A leucine on a loop of translation initiation factor IF-1 lay at the heart of this site, touched by the starting nanobody's CDR1, framework and CDR3 at once.

Target: MAKKDGAIEVEGRVVEPLPNAMFRIELENGHKVLAHISGKMRQHYIRILPEDRVVVELSPYDLSRGRIVYRYK

Starting nanobody: QVQLQESGGGLVQPGGSLRLSCIASGRTSSLYIMGWFRQVPGKERTFVSGIWWSSGVTYYVNSVKGRFTISRDRAKNTVYLQMNSLKPEDTAVYYCAAGLKGESKTYWGQGTQVTVSS

Modelled complex:
């Protein structure tokens, strides 16, 4: 997957779903972010469930927000 | 909660250098990530550089790679941004940012002005 300019991608664990297709993700070392699934994953109907391992691209605007860009099997 | 205090901004000519500092106080034992964002009037604040507090792994937006270096001193709860080869487009207010373990919140400093102008 091609990275965007300077984007921070980190692995995390899905803690819980939130309203409006948002999710709470716990990163390694305990930091939590609020993330929306990527448009590509939504177009492919990827379901995100608690305890799934994911890759989150952190927002270029806020360290506490991100976008889920990949889900491990 | 943590409080962040930036310093080191100023006026510099193109090609010059500045070193920004940001001291964290409060619940610093939970520091997870620190970094720098910048904002030009009329635009949103955007990421410049970040560093994972424990591992020291660093990240940079492509426009500053090779010119800016982020570092941290864990004993002083301080993050630094060494800015070399400064360009007029680097002119902005630079904000220190921090995230803490167990929280979904970003803490922000009040900003320090960097002006690159001949």
């Amino acid at each position: 997957m091609a990275k965007k300019d300077g984007a921070i991608e980190v692995e995390g664990r899905v803690v819980e779903p939130l309203p409006n297709a948002m999710f709470r993700i716990e990163l390694e070392n305990g930091h939590k972010v609020l993330a929306h699934i990527s448009g590509k994953m939504r177009q492919h109907y990827i379901r995100i469930l608690p305890e799934d391992r994911v890759v989150v691209e952190l927002s270029p605007y806020d360290l506490s927000r991100g976008r889920i860009v990949y889900r491990y099997k | 909660q943590v409080q962040l205090q930036e310093s080191g901004g100023g006026l510099v000519q193109p090609g010059g250098s500045l070193r920004l500092s940001c001291i964290a106080s409060g619940r610093t034992s939970s520091l997870y990530i620190m970094g720098w964002f910048r904002q030009v009037p009329g635009k949103e604040r955007t990421f410049v550089s970040g560093i994972w507090w424990s591992s020291g792994v660093t990240y940079y937006v492509n426009s500053v790679k090779g010119r800016f270096t982020i570092s941290r001193d864990r004993a002083k709860n301080t993050v630094y941004l060494q800015m070399n080869s400064l360009k007029p487009e680097d002119t902005a207010v630079y904000y220190c940012a921090a995230g803490l373990k167990g929280e979904s919140k970003t803490y922000w400093g009040q900003g320090t002005q960097v002006t690159v102008s001949s």

Every structure and ranking here came from prediction, and no affinity was measured. Numbering is sequential along each chain, not an antibody scheme, and edited residues are always the binder's.

## Mutant 1: position 52

The first edit was tryptophan 52 to methionine in CDR2, where the indole had rested on target Val10. The mutant ranked higher and became the running best. Methionine only grazed target Ile8 and Val10, so added contact did not explain the gain; perhaps a slimmer side chain was easier to accommodate.

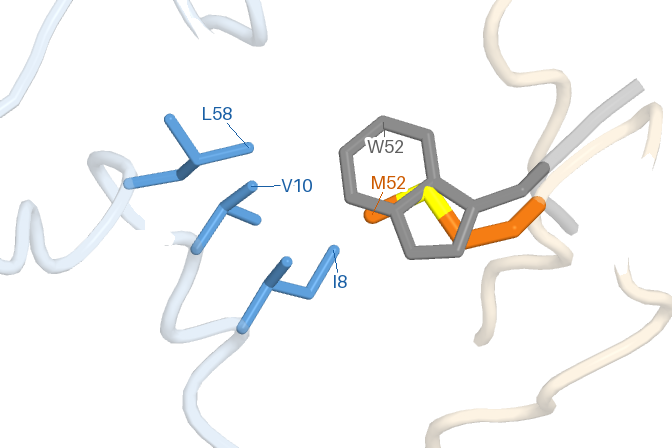
Tryptophan 52 (gray) to methionine (orange), with target Ile8, Val10 and Leu58 (blue). In every panel, a dashed line is a polar contact in that particular model; only those that persist from model to model count as bonds in the text.

## Mutant 2: position 104

In CDR3, serine 104 to proline replaced a residue lying against target Lys32. It was expected to be a weaker binder. Proline also reached target Val33 and Leu34, but backbone hydrogen bonds disappeared from binder Glu103 to target Lys32 and from binder Lys105 and Thr106 to target Ser64. The rigid ring probably distorted the loop.

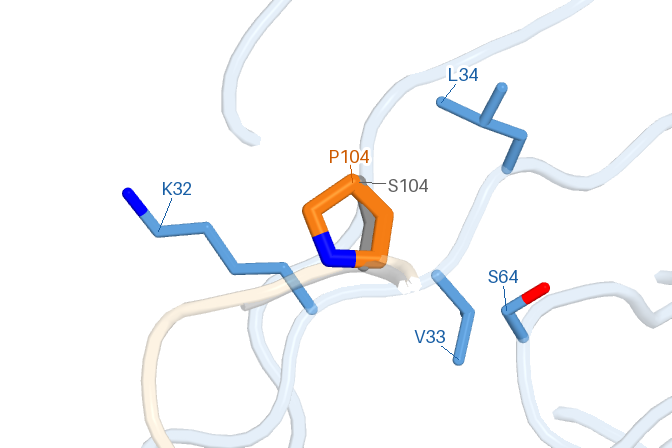
Serine 104 to proline, with target Lys32, Val33, Leu34 and Ser64.

## Mutant 3: positions 30 and 106

Serine 30 to aspartate came with threonine 106 to valine. Ser30 had no stable contact, whereas Thr106 in CDR3 hydrogen-bonded to target Asp62, Ser64 and the Leu63 backbone. The pair ranked far lower, with no reliable binding pose. Valine has threonine's shape without its hydroxyl, making that loss the likelier cause.

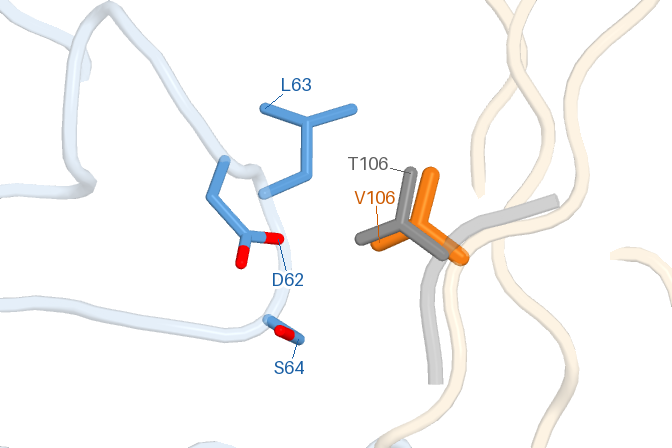
Threonine 106 to valine, with target Asp62, Leu63 and Ser64.

## Mutant 4: positions 32, 59 and 102

Each CDR took an edit: tyrosine 32 to glutamine, tyrosine 59 to tryptophan and glycine 102 to tyrosine. Tyr32 had lain against target Leu27, Asn29 and His31, Tyr59 against Ile8, and Gly102 had bonded to the Gly30 backbone. The prediction was a much weaker binder. Gln32 no longer reached Leu27, Tyr102 lost the backbone bond, and binder Asn62 left target Asp5. These losses apparently outweighed Trp59's added contact with target Val10.

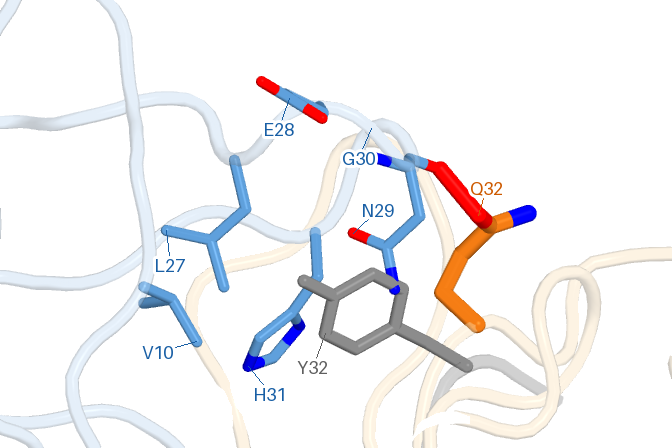
Tyrosine 32 to glutamine, with target Leu27, Asn29 and His31.

## Mutant 5: positions 59 and 100

Tyrosine 59 to valine removed the ring on target Ile8, while leucine 100 to threonine altered a CDR3 residue whose backbone bonded to target His31. This mutant ranked far lower. Both contacts survived, and Val59 also met target Gly6, so the contacts left the drop unexplained.

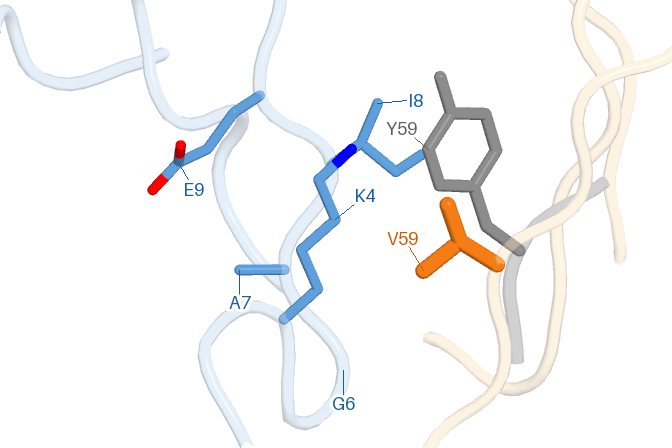
Tyrosine 59 to valine, with target Gly6 and Ile8.

## Mutant 6: positions 32, 100 and 106

Tyrosine 32 to leucine, leucine 100 to aspartate and threonine 106 to isoleucine changed two partners of target His31 and one of Asp62 and Ser64. A much weaker binder was expected, and the complex could not be modelled with confidence. Losing both the ring and the threonine hydroxyl may have loosened two patches at once.

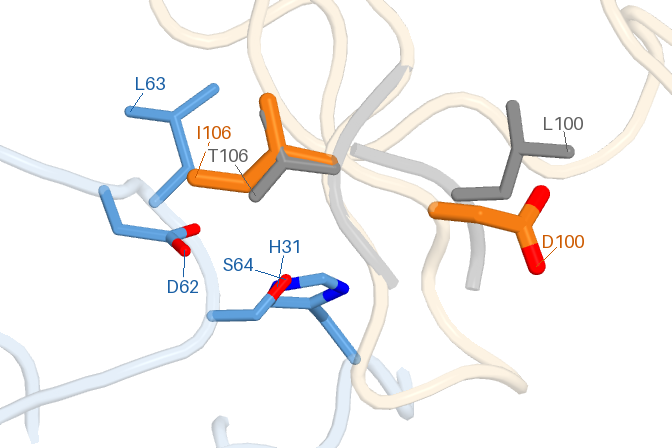
Threonine 106 to isoleucine and leucine 100 to aspartate, laid onto the earlier pose, with target His31, Asp62 and Ser64.

## Mutant 7: positions 59 and 104

Next came tyrosine 59 to phenylalanine, beside target Ile8, and serine 104 to tyrosine, beside target Lys32. Together they ranked lower. Phe59 kept its contact, and Tyr104 spread over target Arg24 and Lys32 through Leu34, but binder Glu103 lost its backbone bond to target His31. The bulky ring may have shifted CDR3, though the missing hydroxyl at 59 could also have mattered.

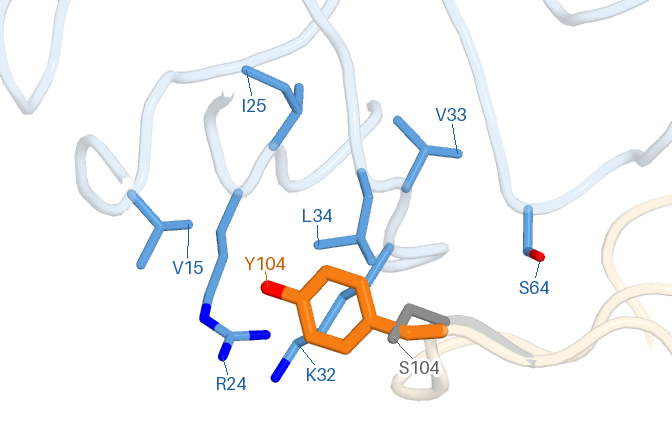
Serine 104 to tyrosine, with target Arg24, Lys32, Val33 and Leu34.

## Mutant 8: positions 31, 99 and 102

The edits were leucine 31 to tryptophan, glycine 99 to proline and glycine 102 to glutamine. Leu31 had no lasting contact, Gly99 brushed target His31 and Leu63, and Gly102 bonded to the target's Gly30 backbone. Expected to be a stronger binder, this mutant became the running best.

Pro99 settled against target Leu63 and Ser64, while Trp31 and Gln102 made only glancing contact. Backbone bonds from binder positions 100 and 102 went, but binder Lys101 gained a bond to the target's Asn29 backbone. Replacing two glycines plausibly stiffened CDR3, although no edit was tested alone.

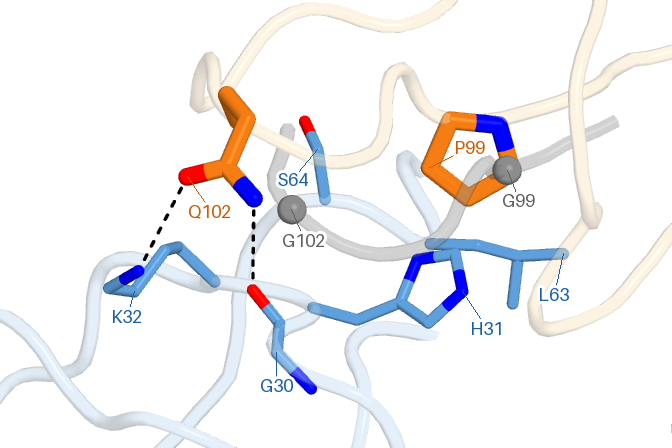
Glycine 99 to proline and glycine 102 to glutamine, with target Lys32, Leu63 and Ser64.

## Mutant 9: positions 100 and 104

Leucine 100 to serine was paired with serine 104 to methionine. By now Leu100 had no steady partner, and Ser104 touched target Leu34. The mutant ranked higher, and both edits were carried forward. Met104 lay across target Arg24, Lys32, Val33 and Leu34, Ser100 skimmed the surface, and the backbones of binder Lys105 and Thr106 gained bonds to target Ser64. Flexible methionine may have covered this strand surface without disturbing the loop as proline and tyrosine seemed to, but Ser100 could share the credit.

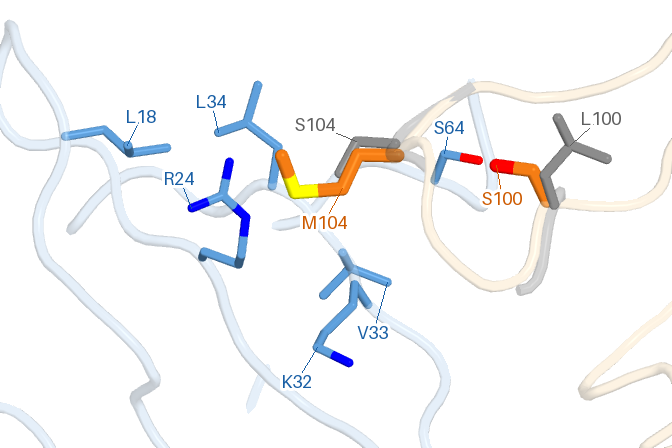
Serine 104 to methionine and leucine 100 to serine, with target Arg24, Lys32, Leu34 and Ser64.

## Mutant 10: positions 31, 105 and 106

Tryptophan 31 to asparagine joined lysine 105 to tyrosine and threonine 106 to glutamine. Trp31 had grazed target His31; the other two bonded to target Ser64, and Thr106 also to Asp62. The ranking fell far lower, and no dependable pose emerged. Glutamine is polar, but was perhaps too long to reproduce threonine's bonds.

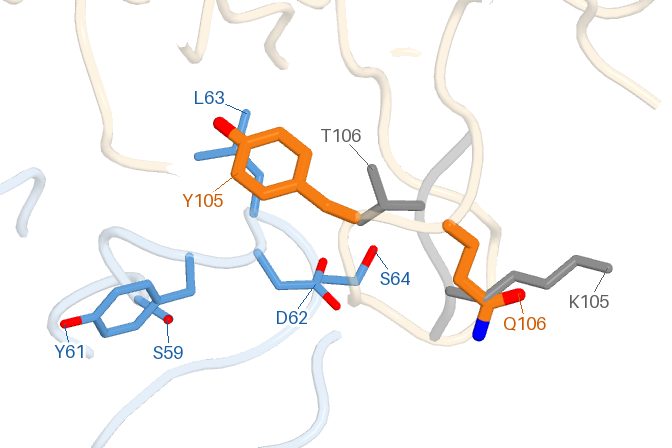
Threonine 106 to glutamine and lysine 105 to tyrosine, laid onto the earlier pose, with target Asp62 and Ser64.

## Mutant 11: position 57

Valine 57 to asparagine changed a CDR2 residue with no regular target contact. It ranked about the same and was not kept. Asparagine found no partner either, which probably explained the indifference.

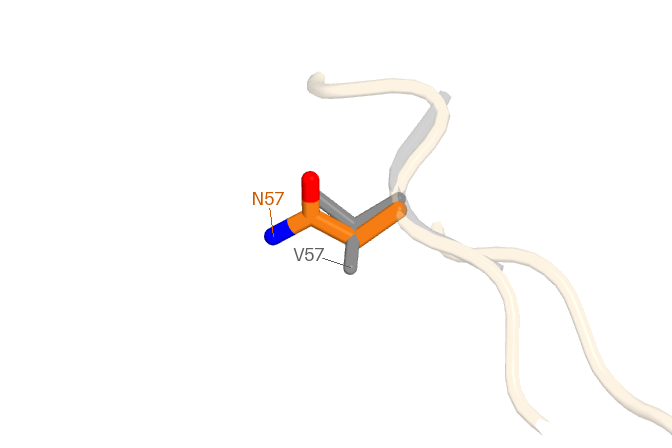
Valine 57 to asparagine, with no target residue near enough to draw.

## Mutant 12: positions 32, 59 and 101

This mutant combined tyrosine 32 to glutamine, tyrosine 59 to methionine and lysine 101 to threonine. Tyr32 had covered target Val10, Leu27 and His31, Tyr59 touched Ile8, and Lys101 bonded to the target backbone at Asn29 and Lys32. It was expected to be a far weaker binder and could not be placed reliably. Removing two rings and lysine's reach probably cost too much contact.

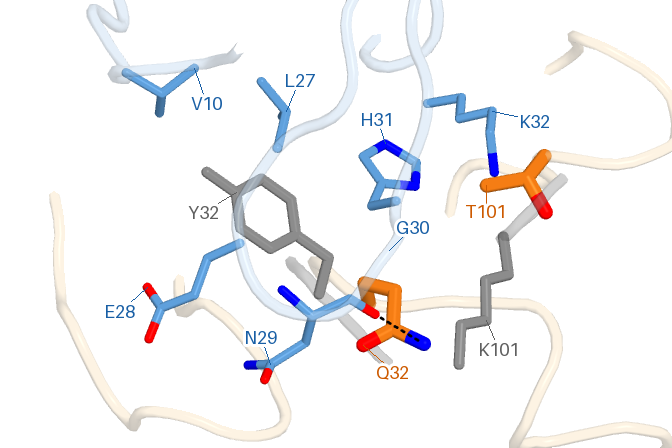
Tyrosine 32 to glutamine and lysine 101 to threonine, with target Val10, Leu27, Asn29 and His31.

## Mutant 13: positions 35, 101 and 106

Glycine 35 to glutamate, at a CDR1 position just touching target Leu63, accompanied lysine 101 to tryptophan and threonine 106 to asparagine, whose old residues bonded to target Asn29 and Ser64, respectively. The result ranked far lower, its pose uncertain. A charge beside leucine or the loss of those bonds could have been responsible.

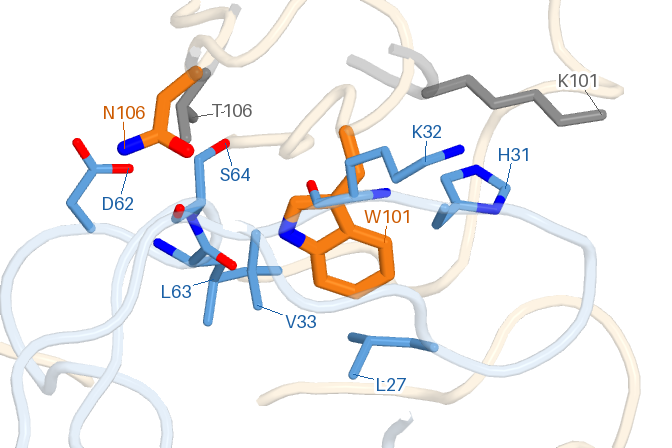
Lysine 101 to tryptophan and threonine 106 to asparagine, laid onto the earlier pose, with target His31, Lys32, Asp62 and Ser64.

## Mutant 14: positions 32, 97 and 105

Tyrosine 32 to phenylalanine, over target Val10, Leu27 and His31, came with alanine 97 to leucine, near target Leu63, and lysine 105 to leucine, at a backbone bond to target Ser64. A much weaker binder was predicted. Phe32 kept its contacts and Leu97 pressed on Leu63, but backbone bonds from binder positions 101 and 105 vanished, and binder Thr46 left target Tyr61. Bulk at 97 may have wedged the surfaces apart.

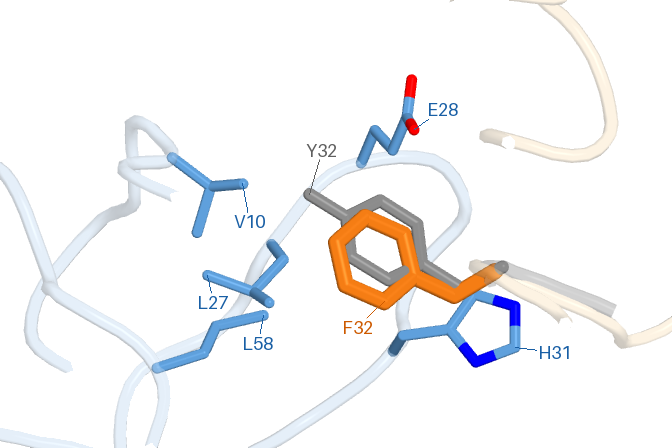
Tyrosine 32 to phenylalanine, with target Val10, Leu27 and His31.

## Mutant 15: positions 99, 100 and 102

CDR3 received proline 99 to tyrosine, serine 100 to histidine and glutamine 102 to aspartate. Pro99 had sat on target Leu63 and Ser64, Ser100 made light contact, and Gln102 now bonded to target Gly30 and Lys32. These edits ranked far lower. Tyr99 kept the packing and bonded to the Lys32 backbone, but His100 and Asp102 had no stable partners, and binder Tyr32 and Lys101 lost hydrogen bonds. The larger residues possibly displaced the loop.

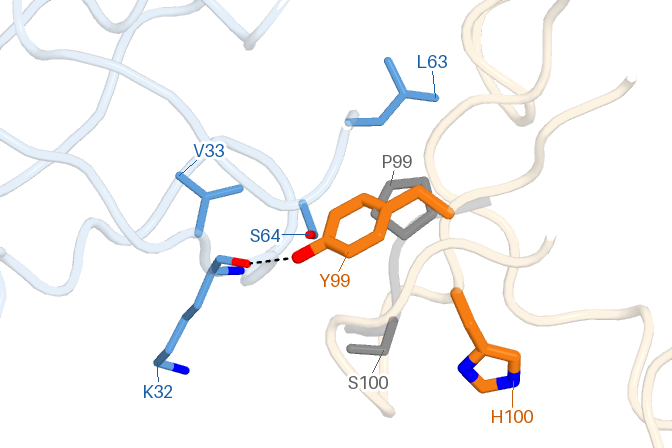
Proline 99 to tyrosine and serine 100 to histidine, with target Lys32, Leu63 and Ser64.

## Mutant 16: positions 100 and 101

Serine 100 to leucine reversed an earlier edit at a lightly touching position, and lysine 101 to arginine changed the partner of target Asn29 through Lys32. The expectation was a weaker binder. Arginine preserved lysine's contacts, but Leu100 held none, and bonds from binder Gln102 to target Lys32 and from the CDR3 backbone to target Ser64 were lost. This hinted that serine helped the loop sit closely.

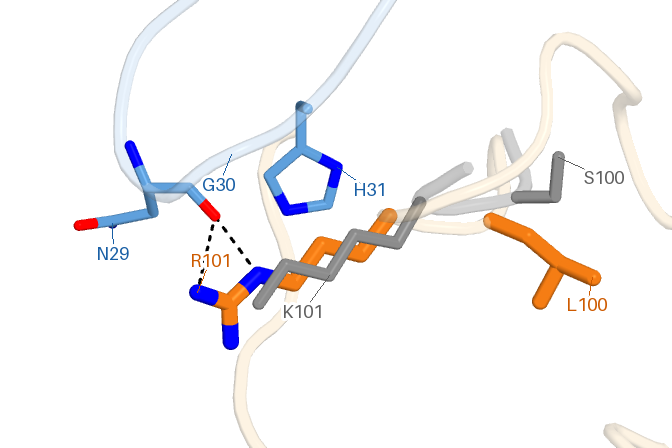
Lysine 101 to arginine and serine 100 to leucine, with target Asn29, Gly30 and His31.

## Mutant 17: positions 32, 35 and 100

Tyrosine 32 to asparagine removed the ring on target Val10, Leu27 and His31, while glycine 35 to tryptophan and serine 100 to tyrosine enlarged residues brushing target Leu63 and Ser64, respectively. The mutant ranked far lower, without a trustworthy pose. Lost packing and new crowding were both plausible causes.

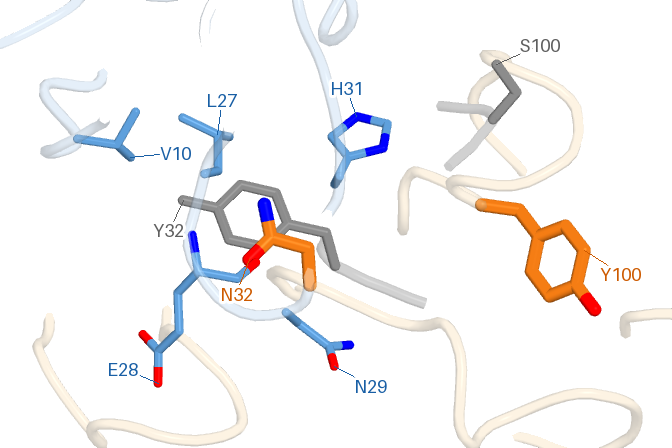
Tyrosine 32 to asparagine and serine 100 to tyrosine, with target Val10, Leu27 and His31.

## What the target wanted

Mutant 9 was the overall best and ranked far higher than the start, carrying Trp31, Met52, Pro99, Ser100, Gln102 and Met104.

Final nanobody: QVQLQESGGGLVQPGGSLRLSCIASGRTSSWYIMGWFRQVPGKERTFVSGIMWSSGVTYYVNSVKGRFTISRDRAKNTVYLQMNSLKPEDTAVYYCAAPSKQEMKTYWGQGTQVTVSS

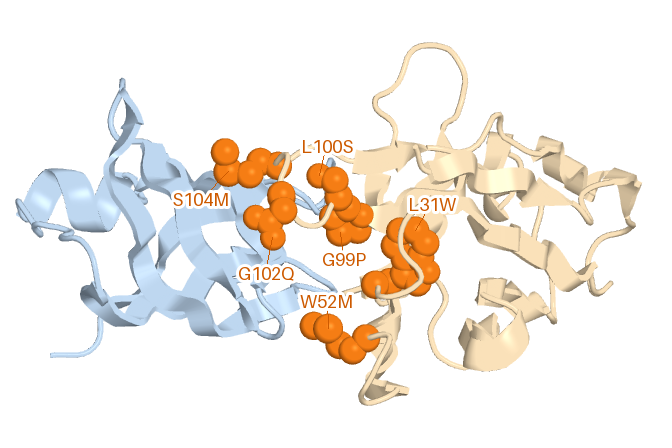
The final complex, with the target pale blue, the binder pale orange and the changed side chains as orange spheres.

The predictions favored a binder that surrounded target Leu63 with Ile33, Phe37 and Pro99, set aromatic Tyr32 on target Val10, Leu27 and His31, and covered target Ile8 with Phe47 and Tyr59. Methionine was preferred to tryptophan at 52, the only gain traced to a single edit. In CDR3 they favored small Ser100, long polar Lys101 and Gln102 along target Asn29 through Lys32, flexible Met104 over the strands, and the Thr106 hydroxyl at target Asp62 and Ser64.

They disfavored proline at 104 and, on the evidence of combined edits only, an aromatic ring there, bulk at 35, 97 or 100, and replacement of Tyr32, Tyr59 or Thr106. Extra packing seldom paid when it cost CDR3 its backbone hydrogen bonds.